Q: The target is a leucine rich repeat variant from Candidatus Jorgensenbacteria: MSAEELEKLVKDPDEEVRAKVAADGNLSIGQLRQLAQDESALVRCAIPVNENVTPEVLMLLIEDKEWEARWAVANSQNASIEILRKLVNDEVEPVRTSAQEHINYLSKQKRGNRF

The starting design is a 66-residue minibinder: DDEEKEEEARRIYRQYIFRAHEVLQEIKAELDDEGDDDDDAEIIYRFRQAAQRINFAGRLKARRAQ

Predicted complex (target, then binder):
Amino acid sequence: MSAEELEKLVKDPDEEVRAKVAADGNLSIGQLRQLAQDESALVRCAIPVNENVTPEVLMLLIEDKEWEARWAVANSQNASIEILRKLVNDEVEPVRTSAQEHINYLSKQKRGNRF
Amino acid sequence: DDEEKEEEARRIYRQYIFRAHEVLQEIKAELDDEGDDDDDAEIIYRFRQAAQRINFAGRLKARRAQ
């Protein structure tokens, strides 16, 4: 898909189109950042699903008013320990639990990689 | 109206997240019987990744039904 076609999808008036490209598109960091601040909670929740999302972009979502977006951040494969530590005290239990278990996973992976 | 349908979709979507959380706690209880924390952590992590994708797909379907 061309860069021009991606840019049209990122700006599509239909939030479902924007959400699909947010989740699965090969987007630039700038496009990911833009969609992480989208007016639609559906689009913002899609960003942590994207395989190319960065901790910088995820940081935009850790205080999102929709707890589902914060939950998605806690489960993102690209969430950093710094981000997860901000979520372990979240008011919503699935967010707290997801963040803590993800930290546990990353901590064990790091110890194993040392050897 | 549209706001009422959006709130209903949100309730359904949230129920899926809580159900996935409950299933994961059941899985964790069975894994703790073996005591191998490193393998358990990988299984838990992979479950959460799958749950996130399933939940997103379900939210899209709920929006289209509106």

Where do they meet?

A: The binder's two helices lie across a largely helical site. The target offers nonpolar surface at L42, C45, W67, W71, P94 and Y105, with acidic E15, E16, E66, E68 and E101 nearby. All structures and binding outcomes here are computational estimates, and none has been measured. Each trial modifies the binder and is compared with the best design so far, called the reference.

Q: If Y45→H were made, would binding suffer?

A: Yes, predicted binding would suffer. Y45 rests against the target's Q77, H102 and Y105. The variant cannot be placed reliably, but histidine's smaller ring may cover that patch less well.

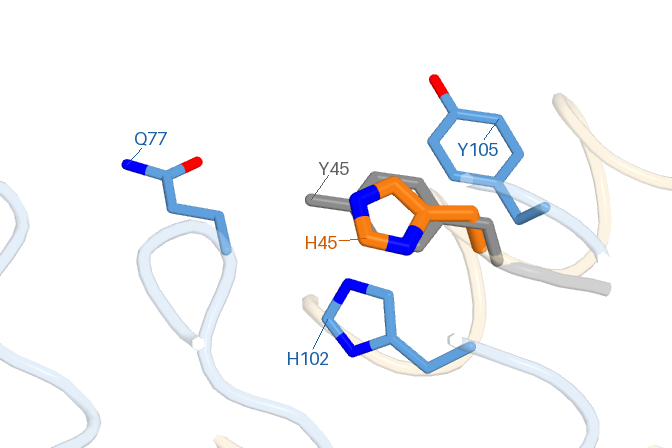
Y45→H near target Q77, H102 and Y105, with the old side chain gray, the new one orange and target residues blue. These views use one predicted model apiece and draw its polar contacts as dashes; the description keeps to bonds found in a majority of the models.

Q: Is Y13→L with F18→Y favourable or unfavourable?

A: Unfavourable, by prediction. Y13 touches target E68, while F18 lies against target W67 and P94. The new contacts are uncertain, and either removing a ring or adding a hydroxyl could be responsible.

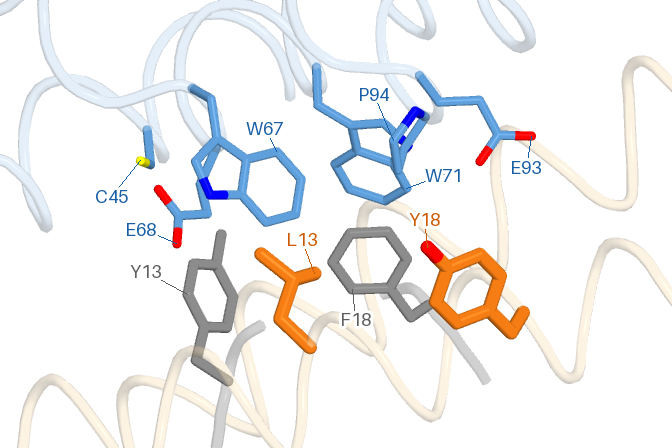
Y13→L and F18→Y near target W67, E68 and P94.

Q: What's the binding outcome of D38→Y with E42→A?

A: A predicted reduction. D38 only grazes target K108, whereas E42 lies against target Y105 and hydrogen-bonds to it. Alanine's side chain cannot make that bond, a possible cost, though there is no dependable structure to check.

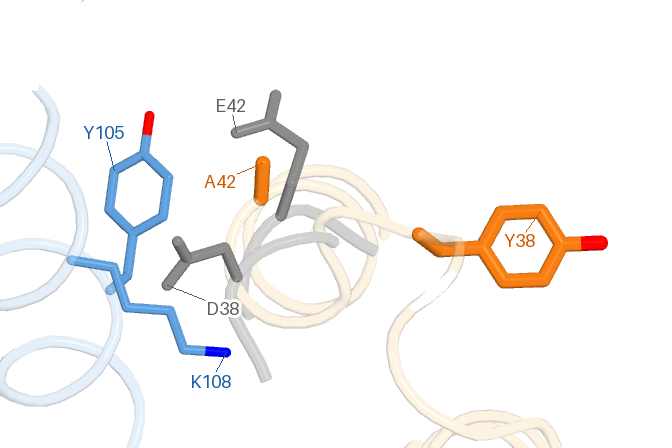
D38→Y and E42→A near target Y105 and K108.

Q: Characterise the outcome of R48→Q with Q52→R.

A: Impaired binding is expected. R48 touches target S98 and forms a salt bridge with target E101. Q52 meets the target's V49, W71 and N75 and hydrogen-bonds to its A72 backbone. The variant's placement is unclear; lost charge at 48 or extra bulk at 52 might hurt.

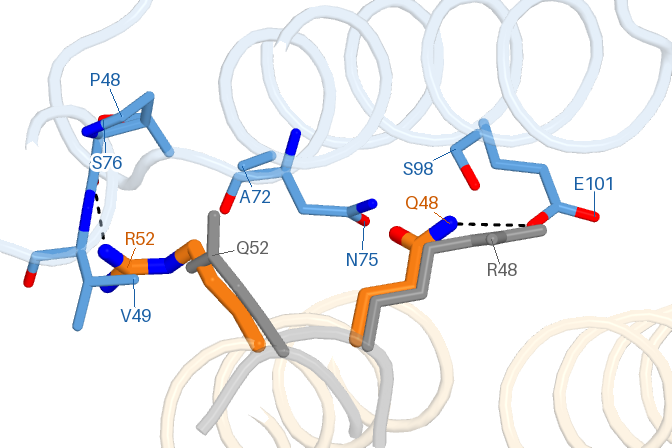
R48→Q and Q52→R near target V49, A72, N75, S98 and E101.

Q: Would binding suffer with I17→Y and Q52→S?

A: Yes, according to the prediction. I17 nestles among the target's W67, E68, W71 and P94, where tyrosine may be too large, and serine shortens the reach of position 52. Without a trustworthy pose or separate variants, neither can be blamed alone.

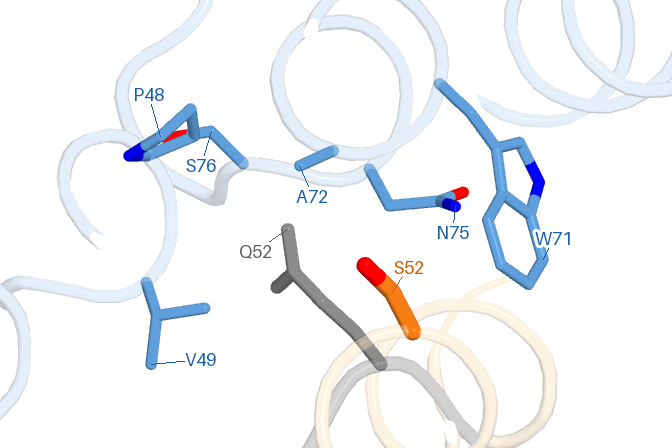
Q52→S near target V49, W71, A72 and N75.

Q: State whether R10→L is favourable or unfavourable.

A: Unfavourable, as computed. R10 forms a salt bridge with target E66. Where leucine would sit is unresolved, but it offers that acidic patch no polar partner.

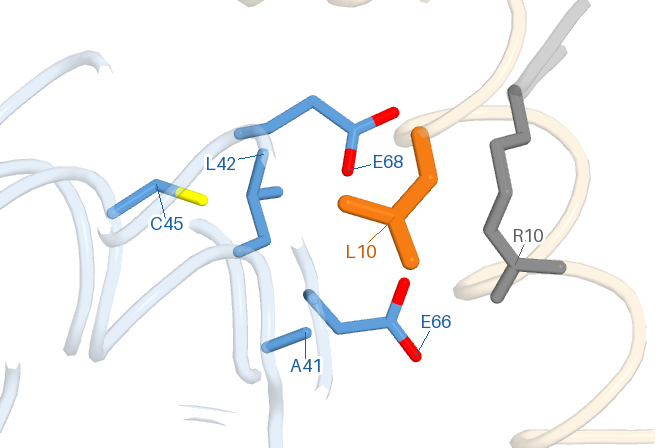
R10→L near target E66 and E68.

Q: What comes of R14→A with L60→I?

A: A reduction in predicted binding, so the starting design remains the reference. R14 pairs with the target's E66 and E68 and leans on its W67; L60 touches target K20 and L42. No clear pose emerges, so both lost salt bridges and altered branching are candidate causes.

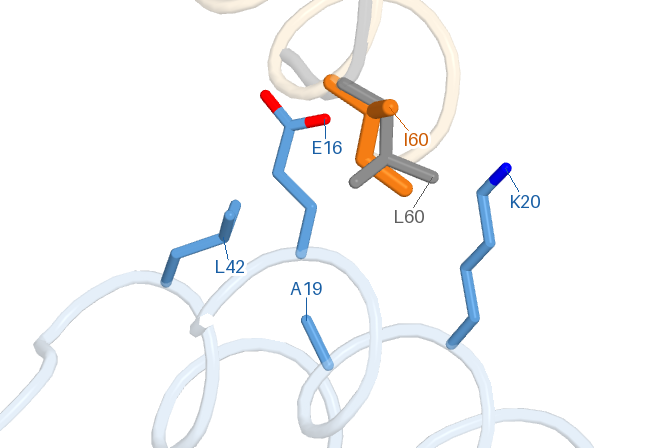
L60→I near target K20 and L42.

Q: Characterise the binding outcome of R59→W.

A: Greatly improved predicted binding, making this the reference. Arginine touches target L42, while tryptophan covers both L42 and C45. A broad aromatic ring probably suits this nonpolar patch better than a charged group. Binder H21 also gains contact with target P94.

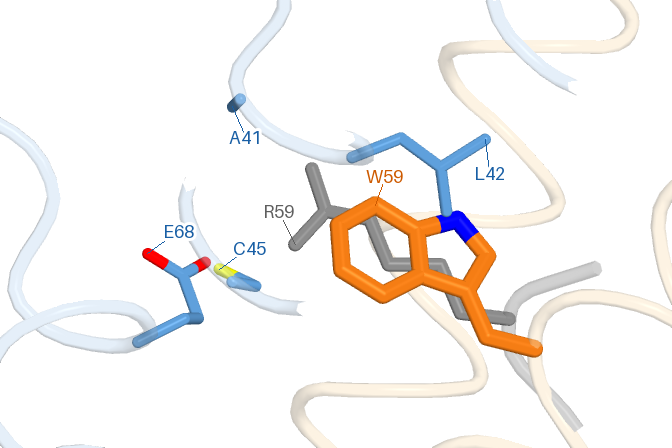
R59→W near target A41, L42 and C45.

Q: If E6→K and Q52→S were made, would binding suffer?

A: No, it is predicted to improve, and both carry forward. E6 sits close to the like-charged target E15, whereas K6 forms a salt bridge with it. S52 keeps only the contact with target W71. Elsewhere, binder F56 gains target C45, and binder R63 shifts its packing from target E15 to E16. Turning repulsion into attraction is a plausible cause, but neither substitution is isolated. Q52→S has now appeared in both a losing and a winning pair.

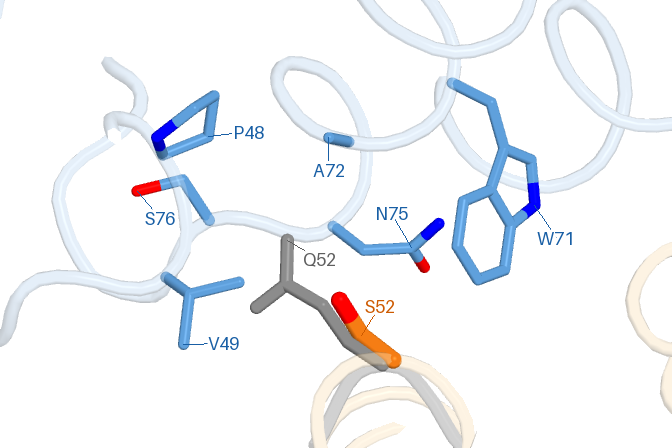
Q52→S near target V49, W71 and N75.

Q: Is R10→H favourable or unfavourable?

A: Strongly favourable in the prediction, and it joins the reference. By now R10 forms salt bridges with target E66 and E68; histidine instead sits against E68 and hydrogen-bonds to it. Binder W59 gains target A41, and binder R63 again rests against target E15. Given leucine's earlier result, albeit on a different reference, this position seems to suit a compact side chain that stays polar.

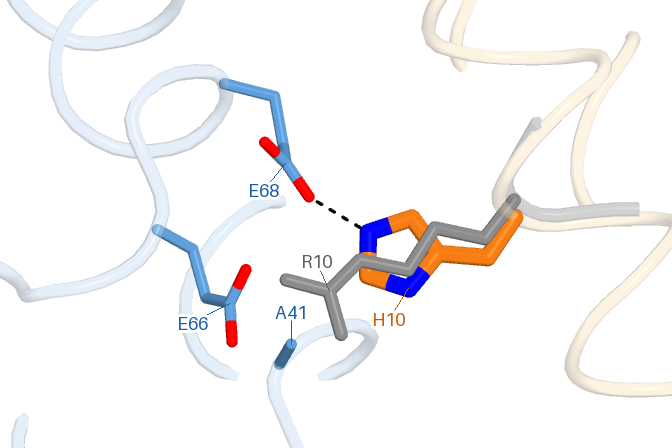
R10→H near target A41, E66 and E68.

Q: What's the binding outcome of R48→H?

A: A large predicted reduction. R48 hydrogen-bonds to the target's N75, lies along its S98 and H102, and forms a salt bridge with its E101. The variant has no reliable placement, but histidine probably lacks the reach and charge for that network.

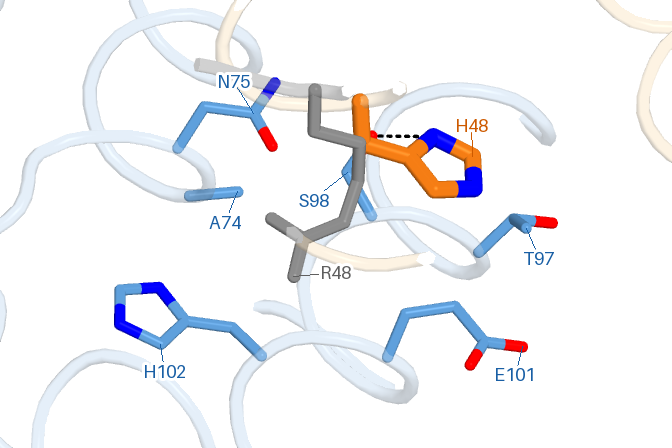
R48→H near target N75, S98, E101 and H102.

Q: How would you characterise R63→F?

A: Severely impaired binding, as modelled. Phenylalanine still touches the target's E15 and E16 but loses arginine's salt bridges to them and its contact with target L42. Binder A41 also loses target Y105. Positive charge appears to matter beside these glutamates.

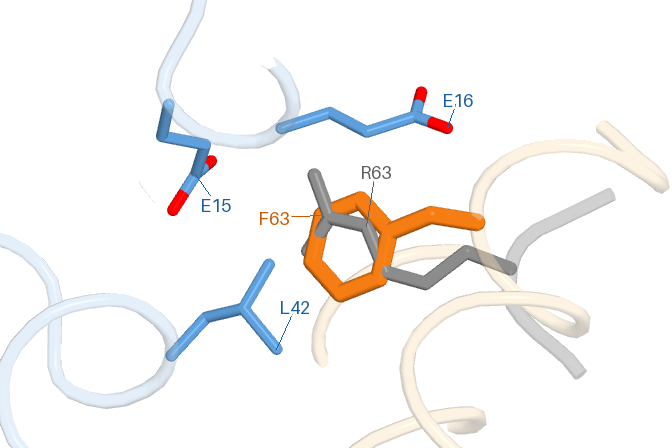
R63→F near target E15, E16 and L42.

Q: Would binding suffer with I17→G?

A: Yes, predicted binding would suffer badly. Glycine removes the side chain lodged among the target's W67, E68, W71 and P94. The resulting pose is uncertain, but a gap and a less stable helix are both plausible.

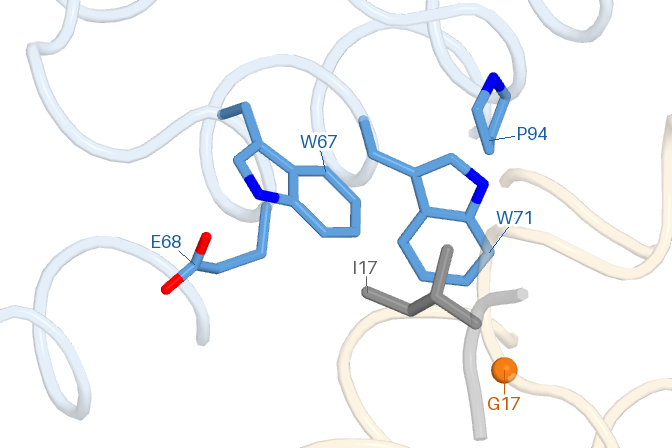
I17→G, laid onto the earlier design's pose, near target W67, E68, W71 and P94.

Q: State whether E22→D is favourable or unfavourable.

A: Neither; the prediction looks neutral, and the reference keeps E22. Neither side chain makes lasting contact with the target, which likely explains the tolerance.

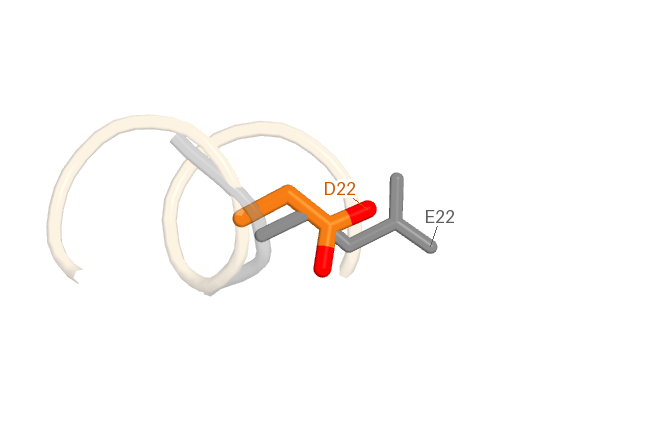
E22→D, with no target residue close enough to draw.

Q: What's the outcome of R14→K with D37→E?

A: A steep reduction in computed binding. K14 still touches target W67 and E68 but loses the salt bridge to E68. E37 gains one with target K108, which D37 only brushes. The loss may outweigh the gain, although the pair cannot establish that.

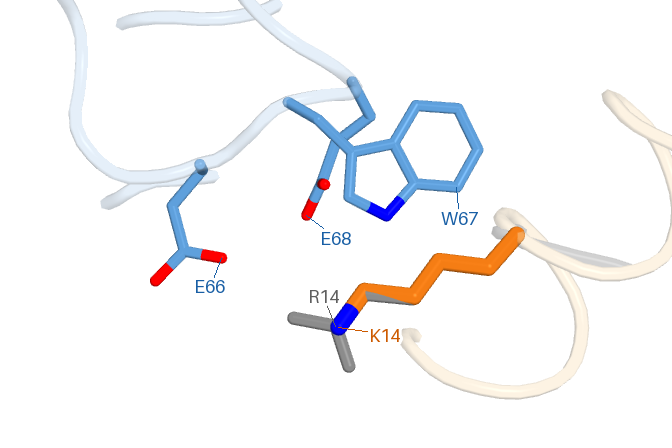
R14→K near target E66, W67 and E68.

Q: Characterise the binding outcome of F56→A.

A: Much weaker binding is predicted. F56 covers the target's L42, C45 and A46. Alanine's contacts cannot be assigned, but its methyl group would presumably leave much of that nonpolar surface bare.

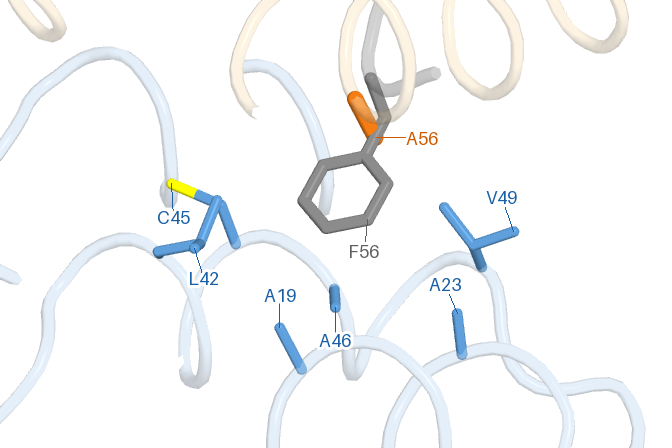
F56→A near target L42, C45 and A46.

Q: If A51→M were made, would binding suffer?

A: Yes, it is expected to suffer greatly. A51 scarcely reaches target W71, and the variant gives no convincing pose. Crowding is possible, but the contacts do not explain the result.

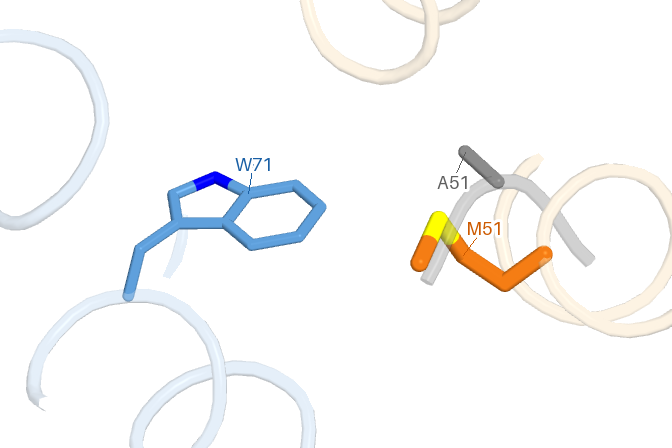
A51→M near target W71.

Q: Which design is best overall?

A: The one carrying E6→K, R10→H, Q52→S and R59→W, with a confidently modelled interface and far better predicted binding than the start: DDEEKKEEAHRIYRQYIFRAHEVLQEIKAELDDEGDDDDDAEIIYRFRQAASRINFAGWLKARRAQ

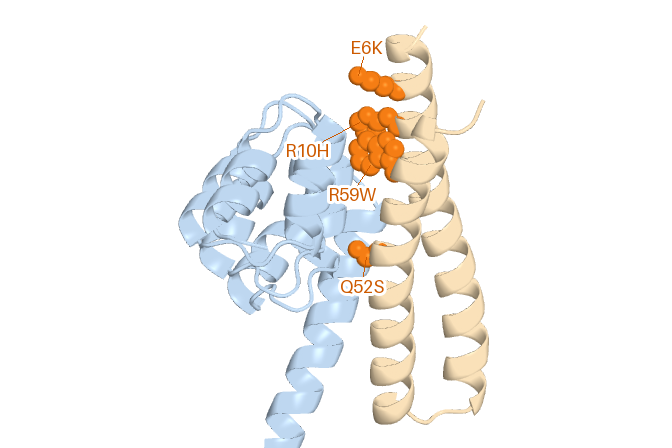
The final complex, with the target pale blue, the binder pale orange and side chains that differ from the start as orange spheres.

Q: What does this target want from a binder?

A: The predictions favour large aromatics at binder positions 56 and 59, over target L42 and C45, and isoleucine at 17, against target W67, W71 and P94. Tyrosine is preferred to histidine at binder position 45, beside target Y105.

Around these, they favour specific partners for the target's glutamates: binder R48 for E101, binder R63 for E15 and E16, and binder H10 for E68. Binder K6 and R14 fit this pattern, though their evidence comes only from paired substitutions.

They argue against stripping the binder's side chains at 17 or 56, giving up arginine at 48 or 63, and placing leucine at 10 or methionine at 51.